The binding site on this target, the IIA component of a glucose-subfamily PTS system from Bacillota, posed a problem of mixed chemistry. The target's nonpolar Val29, Phe30, Met35 and Phe60 shared a surface with its histidines and acidic side chains, so a binder had to cover greasy patches without leaving polar groups buried and unpartnered.

Every structure shown here, and every effect on binding, came from computation and not from measurement. Residues are numbered along the sequences below, and all mutations were in the binder.

Target: MFGFGKKEKEIYAPVDGELIQINQVNDPVFSTKAMGEGFAIDPSNGKIFSPIKGTVTSIFPTKHAIGLVDKDGLEVLIHIGIDTVELAGEGFELLVAEGAKVKPSTPLVKVDLDYLAEKGKEATTMIVFPNLKEKKLSIHPGVVEAAATIGTLE

Starting binder: NERKERVEKMKKIMKLQLEKVKKGKEKGFSVEDYLYSYSIPFIKDEEDKKVFKKLLKKLEEEVKKEQ

Co-folded model of the target and the binder:
């Protein structure tokens, strides 16, 4: 009889849409993995949930980026859209505050996808792990639904 | 070690964004507007905040020199 501790962490879809590889994102900071390993979703609606169980550590004043940490110190960055800092917070409605405890069923921000499109912004939403180090992200492209398990970190 | 890696990451991100920062500055956006979201994992540490601000100031000076 062999016992072992749970080593993998479950990662959840933050939004309905199509999951794509991070190297396909139209932003070289993400596509070259300068921010670390990750994935992206081209969203089909604008309600963004947490990809992990954890705590909100930071929210950018323009609301397009949210930092999270889990109980083990895993850092997660959610970056909503490409060049969406230029919207100055327009099109984003925060649903949480810094310090909030979150889980995959917790909505974080509501994004007006029609507004982003009207302003010529791609809504591609990046999820990256800046301090992943040697852990391996196992995730596959395809259609996903918010809060569904989509992969693991091991 | 980990701080050194975070600083090098900050520098790399700033280099990758340099042309976008220049165009954004001409539109009236600050250098910080483009870089803050990439640095969110580093801002909570007071020493990282000091390093970030120093690098940001250097980038602003570099953008100004090329105008």
């Amino acid at each position: 009889m062999f016992g072992f501790g749970k080593k993998e962490k479950e990662i959840y879809a933050p939004v309905d849409g199509e999951l794509i590889q991070i190297n396909q994102v139209n932003d070289p900071v993400f596509s070259t993995k300068a921010m670390g390993e990750g994935f992206a979703i081209d969203p089909s609606n604008g309600k963004i949930f947490s990809p992990i169980k954890g705590t909100v550590t930071s929210i950018f004043p323009t609301k397009h980026a949210i930092g999270l940490v889990d109980k083990d110190g895993l850092e997660v960055l959610i970056h909503i859209g490409i060049d969406t800092v230029e919207l100055a917070g327009e099109g984003f409605e925060l649903l949480v505050a810094e310090g909030a405890k979150v889980k995959p069923s917790t909505p974080l921000v509501k994004v007006d996808l029609d507004y982003l499109a009207e302003k010529g912004k791609e809504a591609t939403t990046m999820i990256v792990f800046p301090n992943l180090k040697e852990k391996k992200l196992s995730i596959h492209p395809g259609v996903v639904e918010a809060a569904a398990t989509i992969g693991t970190l091991e | 070690n980990e701080r050194k890696e975070r600083v090098e990451k900050m520098k790399k991100i700033m280099k990758l964004q340099l042309e976008k920062v220049k165009k954004g500055k001409e539109k009236g956006f600050s250098v910080e507007d483009y870089l803050y979201s990439y640095s969110i994992p580093f801002i909570k540490d007071e020493e990282d905040k000091k390093v970030f601000k120093k690098l940001l100031k250097k980038l602003e000076e570099e953008v100004k020199k090329e105008q």

The starting design, a 67-residue minibinder, served as the first lead. From its first helix, Ile13, Leu16 and Gln17 lay against target Val29, while Lys20 paired with target Asp27 and Asp83. Its second helix brought Tyr34 to target Glu86, Tyr38 to target Asp27 and the nonpolar patch, and Ile40 to target Phe60.

Round 1 combined Ile13Leu, Lys20Leu and Tyr36Leu, and the variant was predicted to bind far worse than the current lead. No reliable pose emerged. Leucine could not reproduce the salt bridges from Lys20 to target Asp27 and Asp83, a plausible cause, although the side chains at target Val29 (Ile13) and near target Phe60 (Tyr36) changed too.

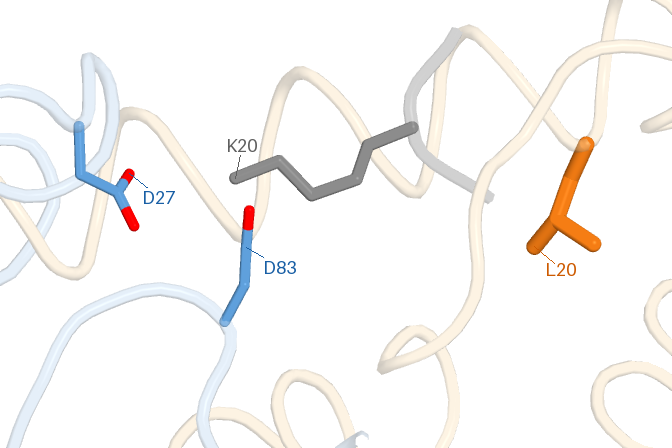
Lys20Leu overlaid on the earlier pose near target Asp27 and Asp83, with the old side chain gray, the new one orange and target residues blue. Dashes in these pictures mark polar contacts in a single prediction; the text goes by what most predictions agree on, which may be fewer bonds.

Round 2 tested Tyr36Ile alone, and predicted affinity was essentially unchanged. Tyrosine had only grazed target Phe60, whereas isoleucine packed against it, and binder Pro41 gained contact with target Met35. The added nonpolar contact brought no clear benefit, and the starting design remained the lead.

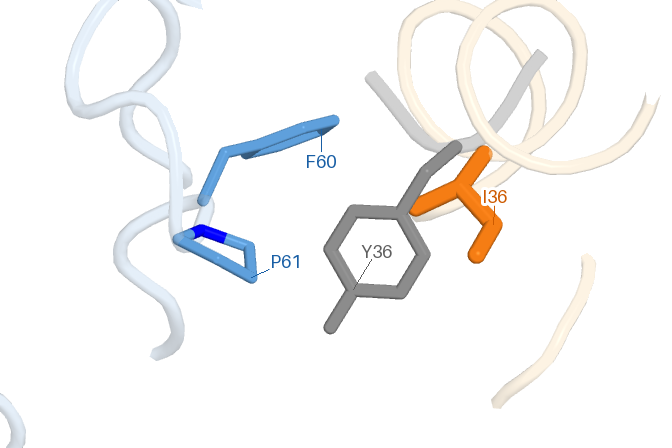
Tyr36Ile beside target Phe60 and Pro61.

In round 3, Ile13Gln, Tyr34Glu and Tyr38His together ranked far lower. The complex could not be modelled with confidence. Ile13 and Tyr38 had both covered target Val29, with Tyr38 also reaching target Phe30 and Met35, and their replacements were more polar. Glutamate at 34 put an acid where tyrosine had hydrogen-bonded to target Glu86, inviting repulsion. Any of these could have contributed.

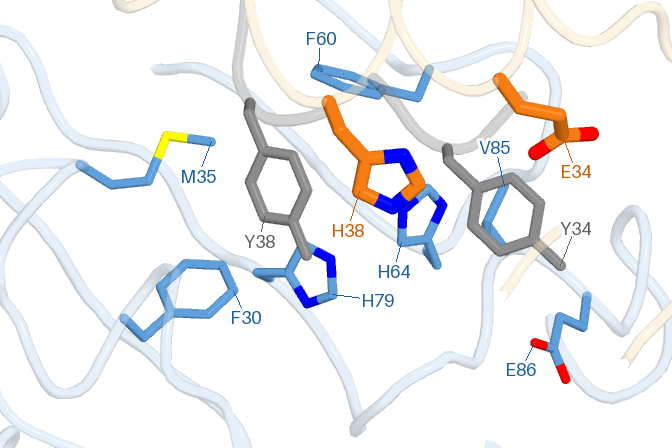
Tyr38His and Tyr34Glu with target Phe30, Met35, Val85 and Glu86.

The predicted effect of Tyr36Phe in round 4 was neutral. Like tyrosine, phenylalanine just brushed target Phe60, which suggested that the hydroxyl did little for the interface. The lead stayed as it was.

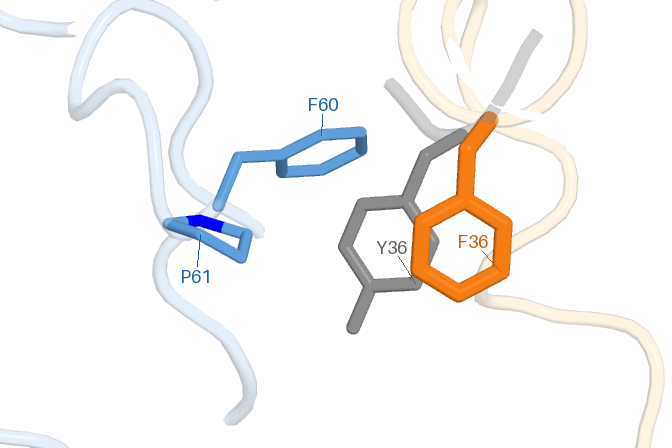
Tyr36Phe next to target Phe60 and Pro61.

With Lys20Ile, Glu32Pro and Ile40Leu in round 5, predicted affinity fell sharply. The binder's placement became uncertain. Position 20 again lost the charge that had paired with the target's aspartates, and the side chain on target Phe60 changed shape. Glu32 had no lasting target contact, but proline lacks a backbone NH and might have disturbed the second helix.

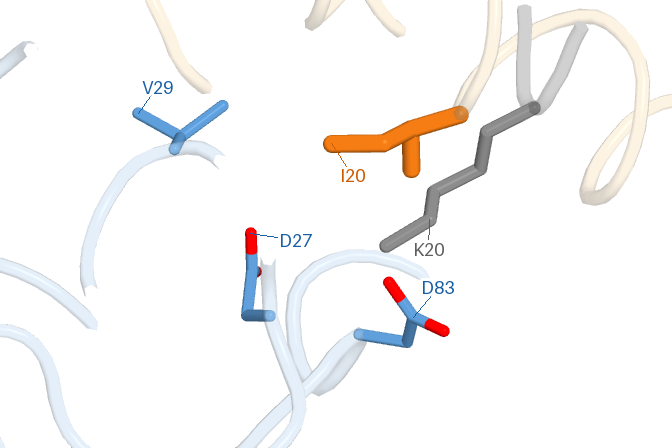
Lys20Ile superimposed on the earlier pose, with target Asp27, Val29 and Asp83.

Round 6 introduced Leu16Phe, Ser37Ala and Tyr38Gln, a set computed to be unfavorable. No dependable pose was found. Leu16 had fitted against target Pro28 and Val29, where a ring might have been too bulky. Glutamine gave up the aromatic surface of Tyr38, and alanine removed a hydroxyl lying near target His64 and His79. Their separate effects could not be resolved.

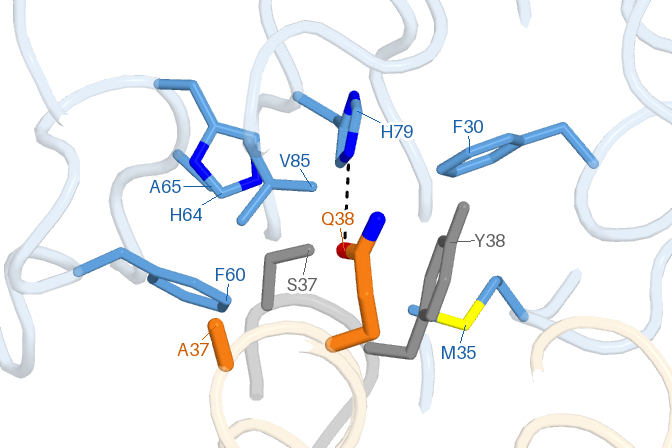
Tyr38Gln and Ser37Ala among target Phe30, Met35, His64 and His79.

Glu5Asp, in round 7, ranked about level with the current lead. Neither acid at this first-helix position made a steady contact with the target. Binder Phe42 picked up packing against target Leu77, but the mutation was not kept.

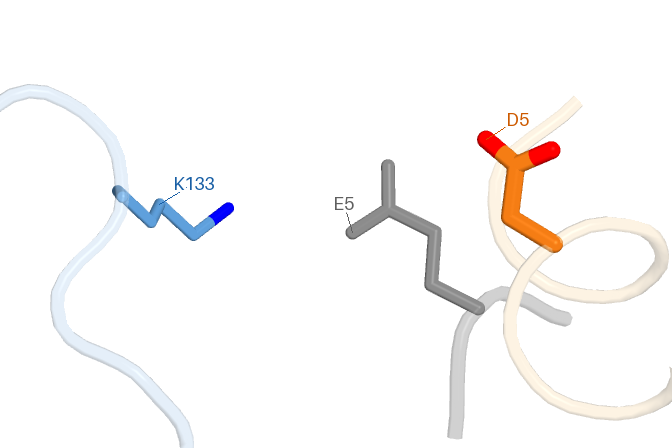
Glu5Asp shown with target Lys133.

For Leu16Met, Glu32Pro and Tyr34Trp in round 8, the predicted effect was strongly negative. The model gave no trustworthy binding mode. Tryptophan was larger than the tyrosine at target Glu86 and lacked its hydroxyl, while methionine put a more flexible chain where Leu16 had met target Pro28 and Val29. Proline at 32, shared with round 5, was another suspect.

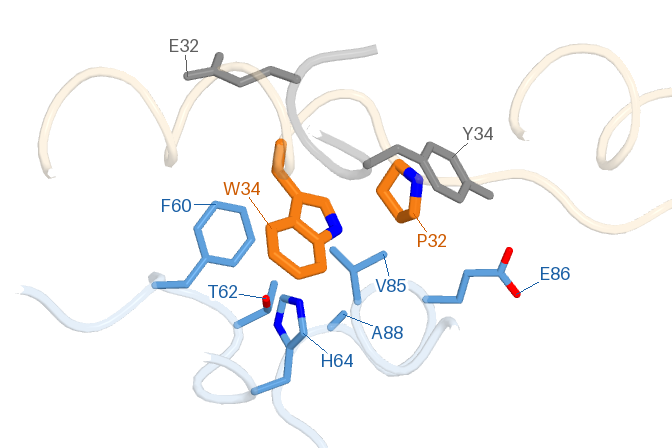
Tyr34Trp and Glu32Pro laid onto the earlier pose, with target Phe60, His64, Val85 and Glu86.

Round 9 made the single mutation Tyr34His, which was predicted to bind better and became the current lead. Tyrosine had packed on and hydrogen-bonded to target Glu86. Histidine lacked that bond in this model but packed against target Asp83, Val85 and Glu86. A compact polar ring may have suited this acidic edge better than the longer tyrosine, or the glutamate and tryptophan tried in combinations. Elsewhere, binder Ser37 gained packing on target Phe60 and binder Pro41 on target Met35, while Lys20 lost its salt bridge to target Asp27.

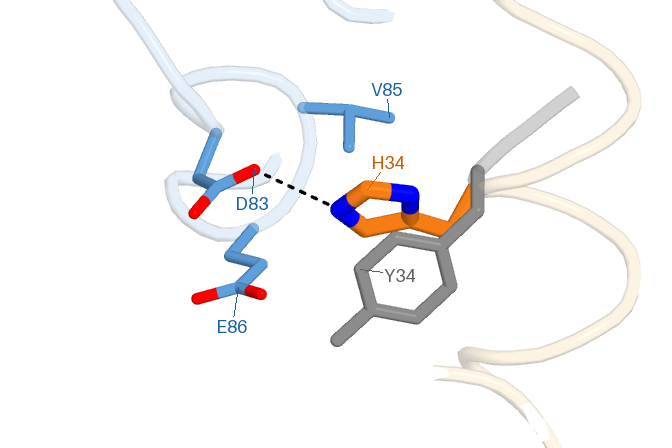
Tyr34His with target Asp83, Val85 and Glu86.

Lys12Met, Asp33Val and Ser37Phe ranked below the new lead in round 10. Methionine kept the contact with target Ala34, valine packed on target Val85, and phenylalanine spread from target Phe60 to Pro61, His64 and Val85, while binder Gln17 left target Val29. More packing thus did not help, possibly because a nonpolar ring covered a target histidine without offering it a hydrogen bond.

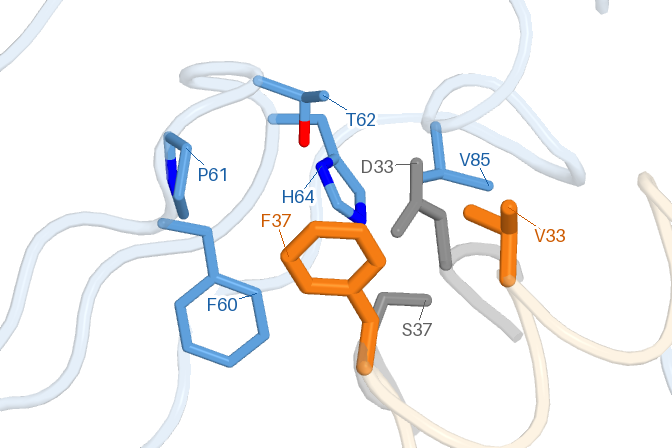
Ser37Phe and Asp33Val with target Phe60, Pro61, His64 and Val85.

Round 11 brought Ile13Leu, Leu16Phe and Pro41Glu, and predicted affinity dropped steeply. The pose was unreliable. Pro41 had rested on target Met35 and Pro130, nonpolar surroundings that would be expected to suit a carboxylate poorly. The other mutations reshaped the first helix's face toward target Val29 and could have shared responsibility.

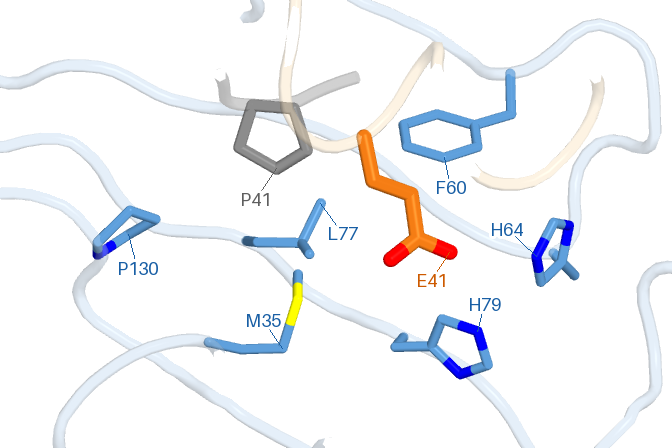
Pro41Glu overlaid on the earlier pose, with target Met35, Leu77, His79 and Pro130.

In round 12, Leu16Phe, Ser37Glu and Lys44Ala were computed to be highly unfavorable. Again the binder could not be placed with confidence. Alanine removed the salt bridge from the loop residue Lys44 to target Glu75, and glutamate was much longer than the serine that had packed on target Phe60. Every variant carrying Leu16Phe had ranked lower, but that mutation was never tested alone.

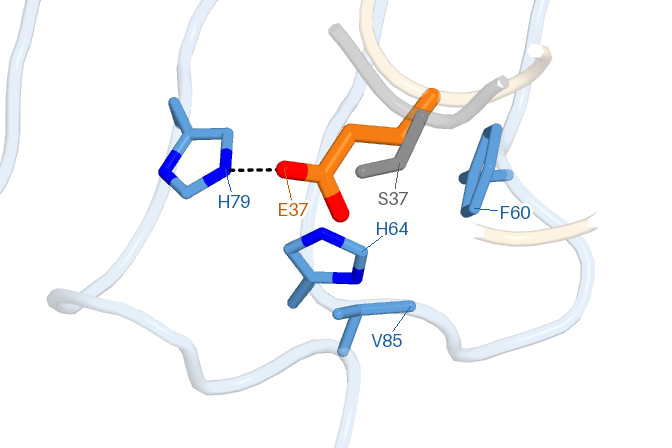
Ser37Glu near target Phe60, His64, His79 and Val85.

Lys9Phe by itself, in round 13, was predicted to bind much worse. No convincing pose remained, although Lys9 had only skimmed target Ala34. So light a contact did not explain the result, and the lysine's charge or flexibility may have mattered to this part of the first helix.

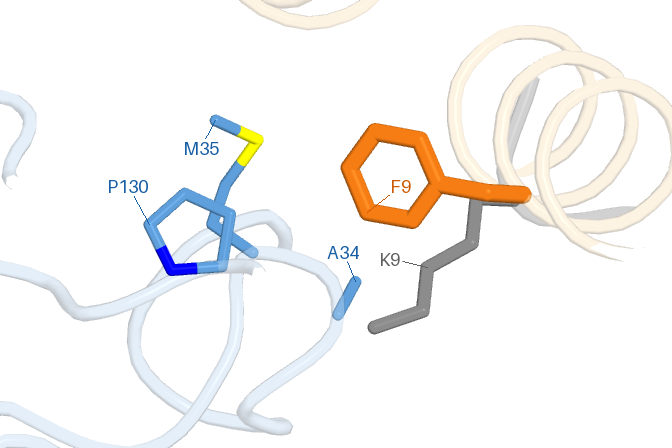
Lys9Phe with target Ala34, Met35 and Pro130.

Round 14 joined Lys9Arg, Lys20Leu and Asp33Asn, with a large negative predicted effect. The binding mode was again in doubt. Arginine preserved the charge near target Ala34, and asparagine neutralized a side chain at the fringe of target Val85. Leucine could not keep the Lys20 salt bridge to target Asp83, the most evident chemical loss, as in rounds 1 and 5.

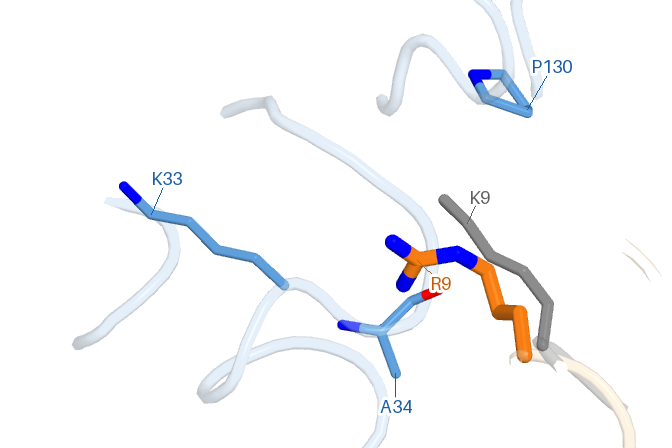
Lys9Arg superimposed on the earlier pose, beside target Lys33, Ala34 and Pro130.

Predicted affinity fell in round 15 with Lys12His, Lys20Gln and Lys44Trp. Glutamine held target Asp83 by a hydrogen bond in place of a salt bridge, and tryptophan lost the pairing with target Glu75 without finding another partner. Histidine only brushed target Ala34, where Lys12 had packed, and binder Phe42 came off target Pro130. The result was consistent with the target's acids favoring positively charged partners.

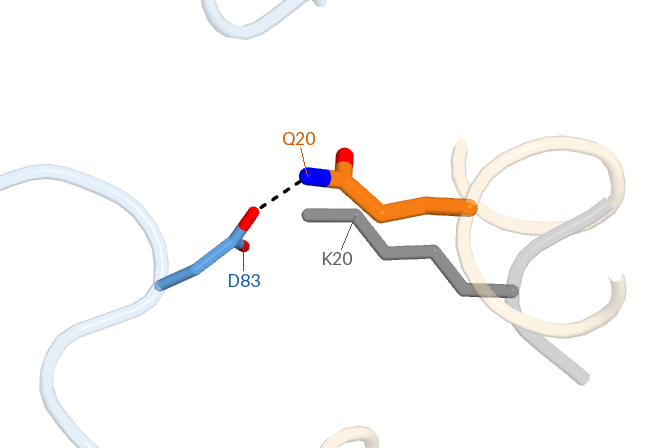
Lys20Gln facing target Asp83.

The round 16 variant, carrying Phe29Tyr, Tyr36Met and Ile40Ala, ranked far higher and took over as the current lead. Tyr29, in a loop, lightly touched target Glu86, and Met36 lightly touched target Phe60, where neither predecessor had held a steady contact in the previous lead. Alanine still packed on target Phe60 despite its smaller size. Binder Ser37 traded packing on that ring for a hydrogen bond to target His79, Tyr38 gained packing on target Asp27, and Gln17 left target Val29. Reduced bulk around target Phe60 may have let the second helix settle more snugly, but no mutation could be credited individually.

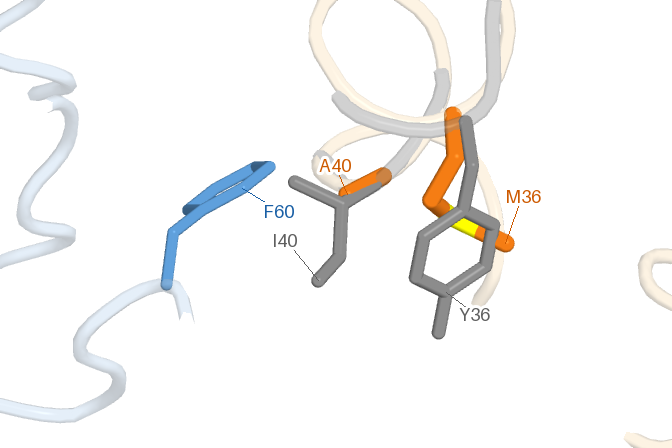
Ile40Ala and Tyr36Met with target Phe60.

Round 17 added Glu5Asp, Ser37Asp and Lys53Glu, which were computed to be favorable and were all carried forward. Aspartate at 37 kept serine's hydrogen bonds to target His64 and His79 and its contact with target Val85, and now also packed against both histidines. Binder Tyr29 packed on target Glu86 as well. A short carboxylate is a natural acceptor for histidine NH groups, whereas the longer glutamate of round 12 may have fitted less well. Positions 5 and 53 had no steady target contact, and Glu5Asp had been neutral in round 7, so Ser37Asp was the likeliest contributor, though it was not isolated.

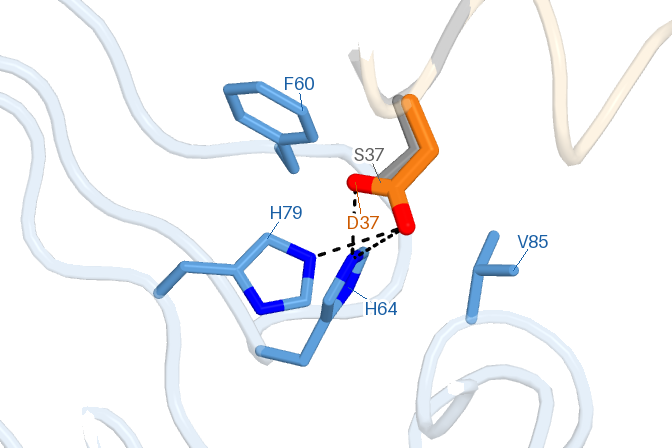
Ser37Asp with target Phe60, His64, His79 and Val85.

With Arg6Asn, Lys27Arg and Glu32Lys in round 18, the binder was predicted to bind far worse. None of these positions held a steady target contact before or after, although binder Glu2 lost its salt bridge to target Lys133. The contacts left so large a drop mostly unexplained.

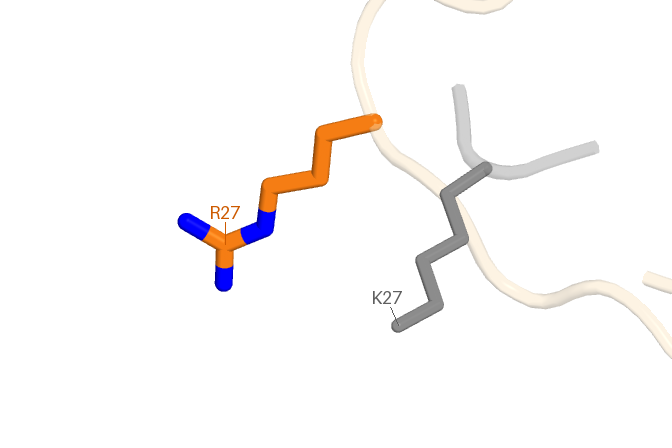
Lys27Arg, with the earlier binder laid onto the new pose and no target residue close enough to draw.

Round 19 tried Ile13Tyr, Lys25Gln and Phe42Arg, and the variant ranked much lower. Its pose could not be trusted. Arginine put a charge where Phe42 had covered target Met35 and Pro130, tyrosine added bulk where Ile13 had met target Val29, and glutamine removed a positive charge at the margin of target Asp83. Each was a plausible liability.

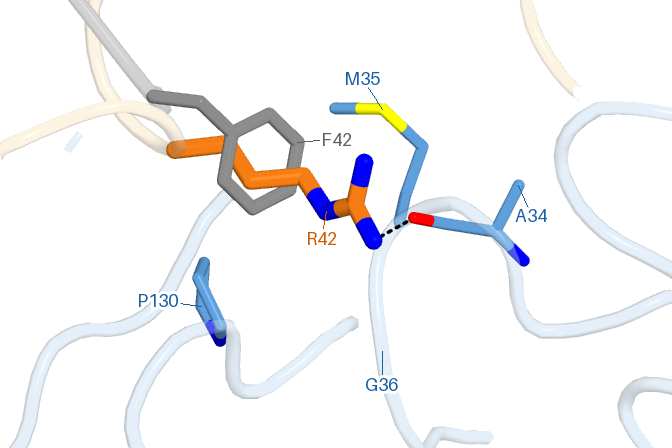
Phe42Arg with target Ala34, Met35, Gly36 and Pro130.

The best design overall came from round 17. It ranked far above the start, had a confidently modelled interface, and carried Glu5Asp, Phe29Tyr, Tyr34His, Tyr36Met, Ser37Asp, Ile40Ala and Lys53Glu.

Final binder: NERKDRVEKMKKIMKLQLEKVKKGKEKGYSVEDHLMDYSAPFIKDEEDKKVFEKLLKKLEEEVKKEQ

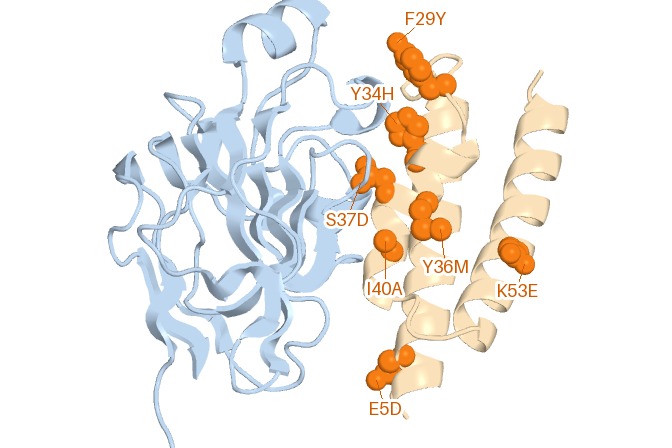
The final complex, with the target pale blue, the binder pale orange and side chains that differ from the start as orange spheres.

For this target, the predictions favored nonpolar cover bordered by matched polar groups. Binder Ile13, Leu16 and Tyr38 covered target Val29, with Tyr38 also hydrogen-bonding to target Asp27, while binder Pro41 and Phe42 covered target Met35 and Pro130. At target Phe60, the preferred combination had a small alanine at binder position 40 and methionine at 36.

Among polar contacts, the models favored a short acceptor, aspartate, at binder position 37 for target His64 and His79, and histidine at 34 for target Asp83, Val85 and Glu86, with which it formed a hydrogen bond to Glu86 in the final model. Binder Lys20 paired with target Asp27 and Asp83, Lys44 with target Glu75, and Glu2 with target Lys133.

The predictions disfavored removing those lysine charges, placing charged side chains at 41 or 42, using large rings at 13, 16 or 37, and putting proline at 32, though all of this evidence came from combined mutations. Only phenylalanine at binder position 9 was computed to be unfavorable on its own.